Engineer: The binder covers a mostly helical surface of a DinB-like domain-containing protein from Bacillaceae, where nonpolar side chains lie among charged ones.

The target sequence is: MEFFCSFLTKDETVLIKPISTGKWSIKEIIGHIYFWDLFLLENMVPEMKDNSVLPDFPDHDTYNQKAIESIESFRDSHSLLEEFVITRNKLMDKMESLDQEVTFTIGKNKRNYTPESFLRMFVEHDMHHMEQIKSLTD

The starting minibinder, 83 residues long, is: LTPKQRRRHAAFKLNIFAARIAPLVLPHADTRDPDRPAELLRQIRSNADDFVSVSEKSGIKAKDSPAAFYDLREGQATLAANS

Modelled complex:
């Protein structure tokens, strides 16, 4: 990821171009991450109390399709990125405020999470997409 | 706190900083605010400094953290060069 920040001034036409046939553009990848952050912030993090059961994740394909359609409400990638920074900071503020010793499950899955193990899953998801974006500029 | 709990809490803080950095290193093309590049750089530097501090105090090495993926020092230099 050594030159990832070199995208900071990329032209909008680069950001909206599909990666390859049938693949998301950079703007669409960013929007995908943003809308999942919104889902976490609105539906999951508020329920992270000891011994709680969080709402299940929605059907991934259905949610991702809705997210991509919703990106069209942003006139440019600049507006999307500003909202993403704001939302990610709110999400991290809420995560930081949690009691780190709570455990919870998600939907009907019996796996126990802590705030740490839950967050690690989403940081790994970020890394996957950052690698995907980096591969487009190499 | 037990040693295991302390290590988990430190790992959590490292992931918080990594998660805050992720949107900052993405393309912020065509900002209408001339102060925006400098503000992004300040936020990156603040999170990177906190990350290093927690890493050093906890003994969790940067290479063993997901945040190592971002190469925070290179990101800071690239942002400054492009502003």
């Amino acid at each position: 990821m050594e030159f990832f920040c070199s995208f900071l001034t990329k032209d909008e036409t680069v950001l909206i171009k599909p990666i390859s046939t049938g693949k998301w553009s950079i703007k669409e990848i960013i929007g995908h991450i943003y809308f999942w952050d919104l889902f976490l912030l609105e539906n999951m993090v508020p329920e992270m109390k000891d011994n709680s059961v969080l709402p299940d994740f929605p059907d991934h394909d259905t949610y991702n399709q809705k997210a991509i359609e919703s990106i069209e409400s942003f006139r440019d990638s600049h507006s999307l990125l500003e909202e993403f920074v704001i939302t990610r900071n709110k999400l991290m503020d809420k995560m930081e405020s949690l009691d780190q010793e709570v455990t919870f499950t998600i939907g009907k899955n019996k796996r126990n999470y802590t705030p740490e193990s839950f967050l690690r899953m989403f940081v790994e998801h970020d890394m996957h997409h950052m690698e995907q974006i980096k591969s487009l500029t190499d | 706190l037990t040693p295991k709990q302390r290590r988990r809490h430190a790992a959590f803080k490292l992931n918080i900083f990594a998660a805050r950095i992720a949107p900052l290193v993405l393309p912020h093309a065509d900002t209408r605010d001339p102060d925006r590049p400098a503000e992004l750089l300040r936020q990156i530097r603040s999170n990177a400094d906190d990350f290093v501090s927690v890493s050093e105090k906890s003994g969790i090495k940067a290479k063993d953290s997901p945040a190592a993926f971002y190469d925070l020092r290179e990101g800071q230099a690239t942002l400054a060069a492009n502003s």

How do they meet?

Analyst: Mainly through the binder's first helix, with help from its third. Every structure and binding effect discussed here is a computational prediction, not a measurement.

Engineer: The first trial is R20L, in helix 1. R20 forms salt bridges with target D93 and E96, hydrogen-bonds to N89 and rests on M92. How does binding compare with the start?

Analyst: It is predicted to be far worse, so the start remains the working design. The variant cannot be placed reliably on the target. Leucine probably fails because it cannot pair with the two acidic side chains.

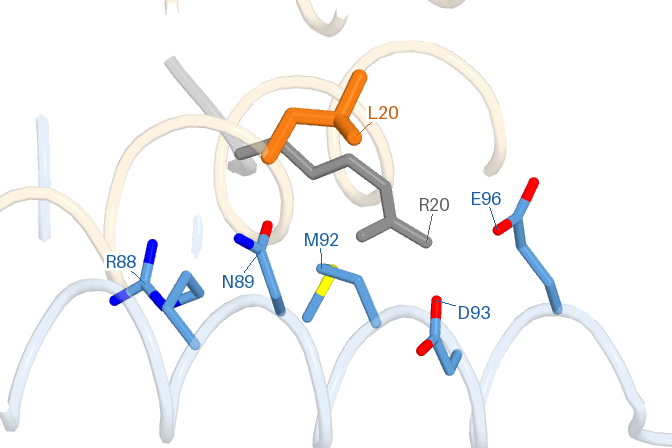
R20L is overlaid on the earlier pose near target N89, M92, D93 and E96, with the old side chain gray, the new one orange and target residues blue. Dashes in these pictures mark polar contacts in a single prediction; the text goes by what most predictions agree on, which may be fewer bonds.

Engineer: H9, also in helix 1, touches target Q100 and hydrogen-bonds to E101. Does H9W raise binding?

Analyst: It doesn't; it lowers predicted binding, so H9 stays. Tryptophan still touches Q100 but loses the hydrogen bond, a likely cause, although binder L26 and P27 also lose contacts.

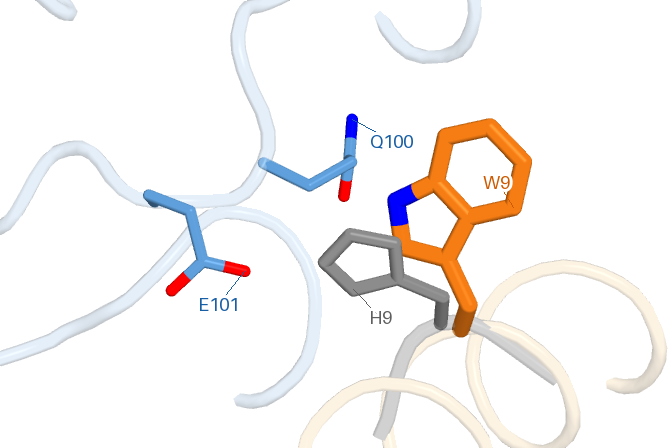
H9W is shown with target Q100 and E101.

Engineer: Say we put in P27L, late in helix 1, where proline meets target F7, K10 and L15. Gain, loss, or no real change?

Analyst: A predicted gain, and P27L joins the working design. The binder repositions, with leucine against target H78, L81, E82 and V85. Its larger nonpolar side chain plausibly suits L81 and V85, and removing proline may also relax the helix.

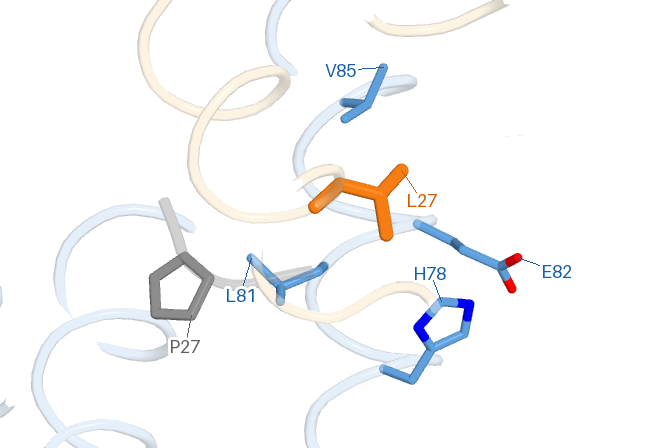
P27L is shown with target H78, L81, E82 and V85, the old binder overlaid on the new pose.

Engineer: How would binding shift with L1M? That terminal leucine only grazes target E101.

Analyst: It is not expected to shift, and L1 stays. Methionine finds no lasting contact, so this end probably contributes little.

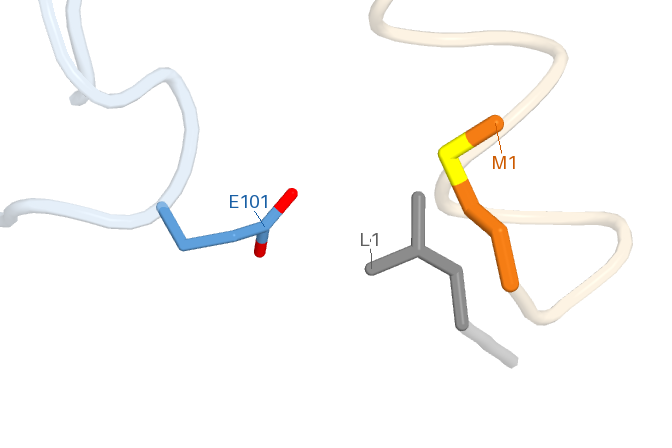
L1M is shown with target E101.

Engineer: I44, in helix 2, has no regular partner on the target. After I44W, how does the binder compare with the working design?

Analyst: It is predicted to bind worse, so I44 stays. Tryptophan has no partner either, and binder P66 loses touch with target E124. The contacts hardly explain the result; the bulky ring may disturb the binder's own packing.

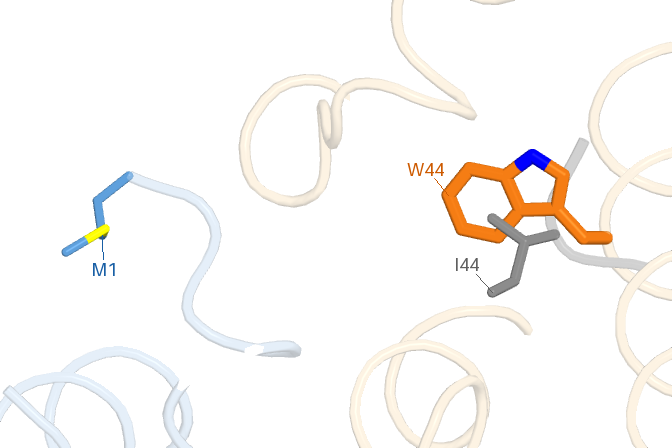
I44W is shown with target M1.

Engineer: N15, midway along helix 1, lies against target L119 and V123. Does N15S raise binding?

Analyst: It doesn't; computed binding is flat, and N15 stays. Serine keeps only the L119 contact, suggesting that reaching V123 from here matters little.

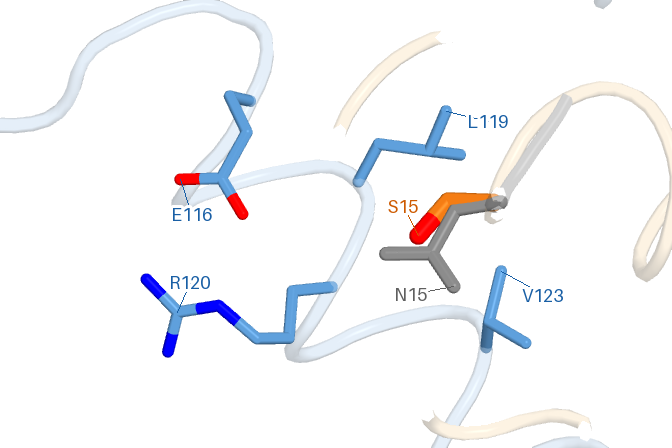
N15S is shown with target E116, L119, R120 and V123.

Engineer: Say we combine D30N, R32K and P37R. D30 ends helix 1, hydrogen-bonding to target H78 and touching L81. Binder R32, in the following loop, and P37, in helix 2, make no consistent contact. Gain, loss, or neither?

Analyst: A modelled gain, and all three are carried forward. N30 keeps those contacts and adds a hydrogen bond from its backbone to target H78. K32 rests against target T9, which R37 just brushes. This region may fit more closely, but no single substitution can take the credit.

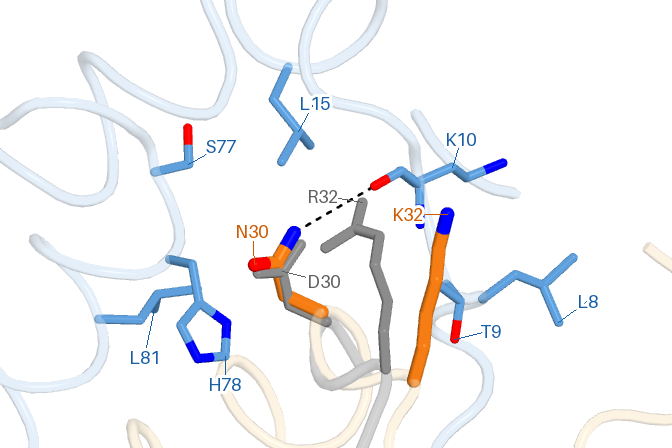
D30N and R32K are shown with target L8, T9, H78 and L81.

Engineer: How would binding shift with N15G, H28L and S83Q? In helix 1, N15 touches target L119 and V123, and H28 touches target F4. The binder's terminal S83 is off the interface.

Analyst: Predicted binding holds level, and none is kept. Glycine only grazes the old partners, while L28 and Q83 engage nothing consistently. The contacts of N15 and H28 appear dispensable.

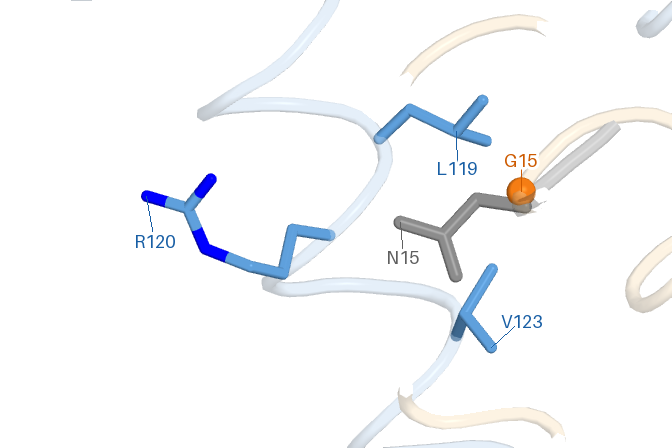
N15G is shown with target L119, R120 and V123.

Engineer: D71, in helix 3, has no lasting hold on the target. Following D71I, how does binding compare?

Analyst: It is predicted to be better, and D71I enters the working design. Isoleucine meets target M130 and the binder settles differently, with R36 forming a salt bridge to target E82 and A67 touching target V123. A nonpolar side chain probably suits this patch better than a negative charge near target D126.

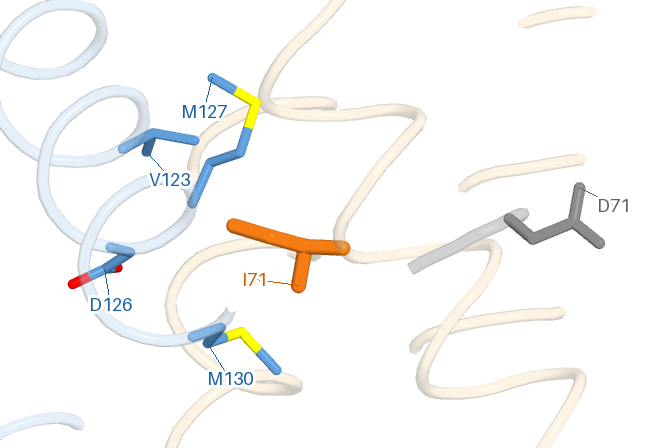
D71I is shown with target V123, D126, M127 and M130, the old binder overlaid on the new pose.

Engineer: R8, in helix 1, forms a salt bridge with target E101 and touches T114 and E116. Does R8K raise binding?

Analyst: It doesn't; modelled binding is flat, so R8 stays. Lysine gives up T114 but retains E116 and the salt bridge, so either positive side chain seems adequate.

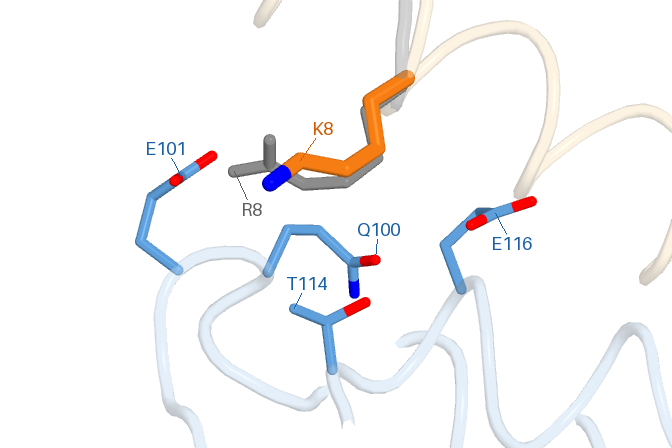
R8K is shown with target E101, T114 and E116.

Engineer: Say we make R8V, A22R and L26I, all in helix 1. R8 has that bridge, A22 touches target D126, and L26 meets target F4 and I133. Gain, loss, or no real change?

Analyst: A predicted loss, and the set is dropped. V8 touches only target E116, R22 reaches target M130, and I26 meets target F4, L8 and L81. Losing the salt bridge that lysine preserved is a plausible cause, but the other substitutions could be responsible.

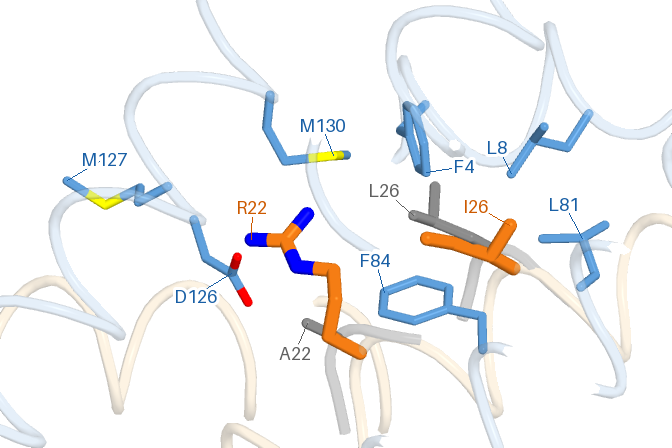
L26I and A22R are shown with target F4, L8, L81, D126 and M130.

Engineer: How would binding shift with K32G? That loop lysine now only brushes target L8.

Analyst: No real shift is expected, and K32 stays. Glycine brushes L8 too, while binder N30 loses a hydrogen bond to target H78. The lysine side chain seems to add little in this pose.

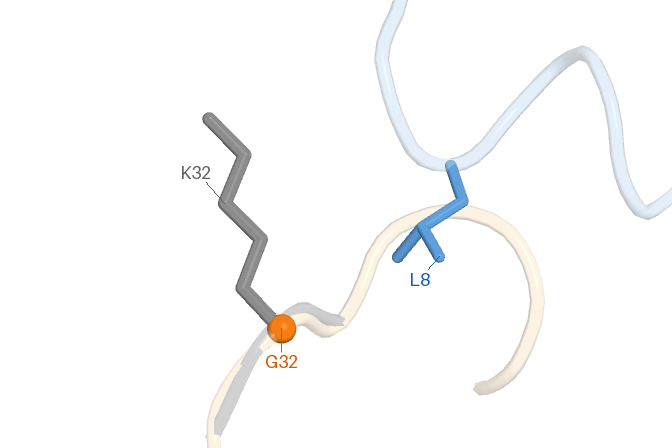
K32G is shown with target L8.

Engineer: How does the binder compare after P23V, R37I and I71W? P23, in helix 1, sits against target F84, V85 and R88. R37 grazes target L8, and I71 touches target M130.

Analyst: It is predicted to bind comparably, so the working design stands. V23 keeps proline's partners, I37 has none, and W71 spreads across target D126, M127 and M130. The wider contact apparently brings no net benefit, though opposing effects could cancel.

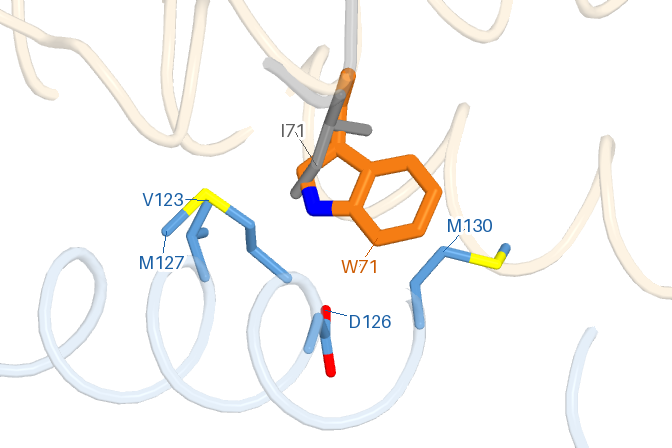
I71W is shown with target V123, D126, M127 and M130.

Engineer: A18, in helix 1, scarcely reaches target V123. Does A18L raise binding?

Analyst: It doesn't; predicted binding is flat, and A18 stays. Leucine rests against V123, while binder A22 and Y70 take up contact with target M130 and I71 loses it. The contacts seem merely redistributed.

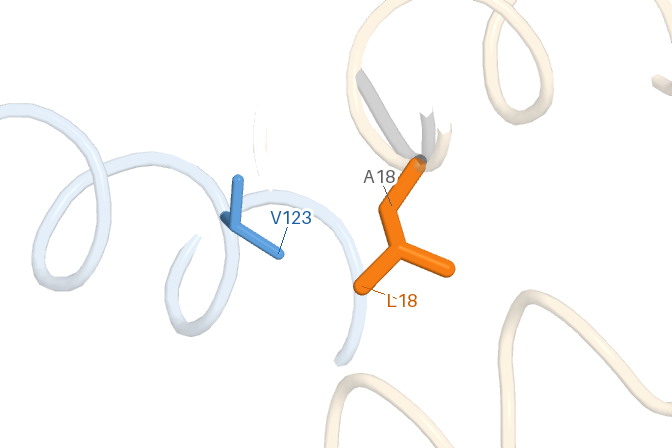
A18L is shown with target V123.

Engineer: Say we introduce A18G, N30R and R37K. A18 and R37 skim target V123 and L8 respectively, while N30 hydrogen-bonds to target H78 and touches L81. Gain, loss, or neither?

Analyst: No real change is predicted, and none is kept. G18 and K37 lack stable partners. R30 leaves H78 for a salt bridge with target E12 and hydrogen bonds to the target backbone at L8 and K10. One polar network may replace the other.

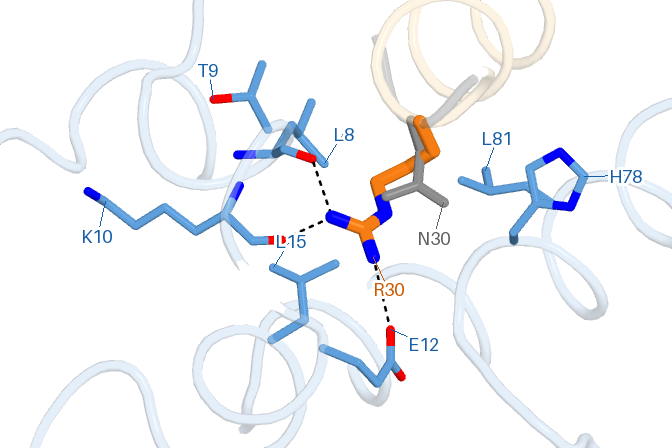
N30R is shown with target L8, K10, E12, H78 and L81.

Engineer: How would binding shift with T31H? That loop threonine leans on target H78.

Analyst: It is expected to stay about the same, so T31 remains. Histidine gains a hydrogen bond to H78 as binder N30 loses bonds to it, probably an even trade.

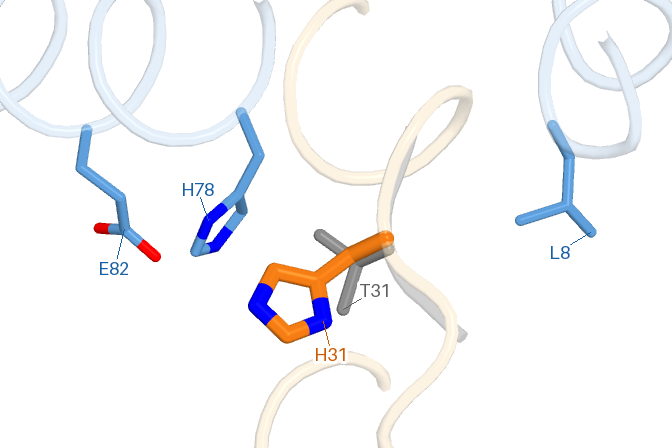
T31H is shown with target L8, H78 and E82.

Engineer: Which design ranks best overall?

Analyst: The one carrying P27L, D30N, R32K, P37R and D71I. It is predicted to bind far better than the start, with a confidently modelled interface.

Its sequence is: LTPKQRRRHAAFKLNIFAARIAPLVLLHANTKDPDRRAELLRQIRSNADDFVSVSEKSGIKAKDSPAAFYILREGQATLAANS

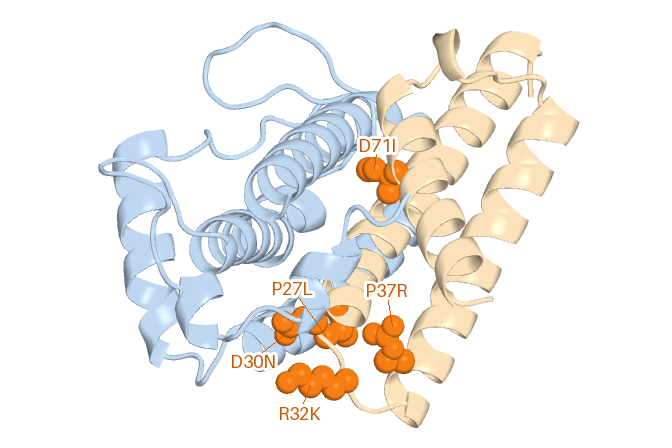
The whole final complex shows the target in pale blue and the binder in pale orange, with side chains that differ from the start as orange spheres.

Engineer: What does this target want from a binder?

Analyst: The predictions favor a long helix with partners for the target's acidic residues: arginine at 20 for D93 and E96, and histidine at 9 and arginine or lysine at 8 for E101. Between them, binder F12 and I16 cover the patch around target M92 and L119, though no trial varies them.

They also favor leucine at 27, against target L81 and V85, and a nonpolar residue over aspartate at 71, near target M130. Binder N30, K32 and R37 are favored as a group, although each can be replaced in some variant without a predicted cost. Positions 1, 15 and 18 tolerate the substitutions tried.

The predictions argue against trading polar partners for nonpolar side chains at 9 and especially 20, against tryptophan at 44, and against combining R8V, A22R and L26I.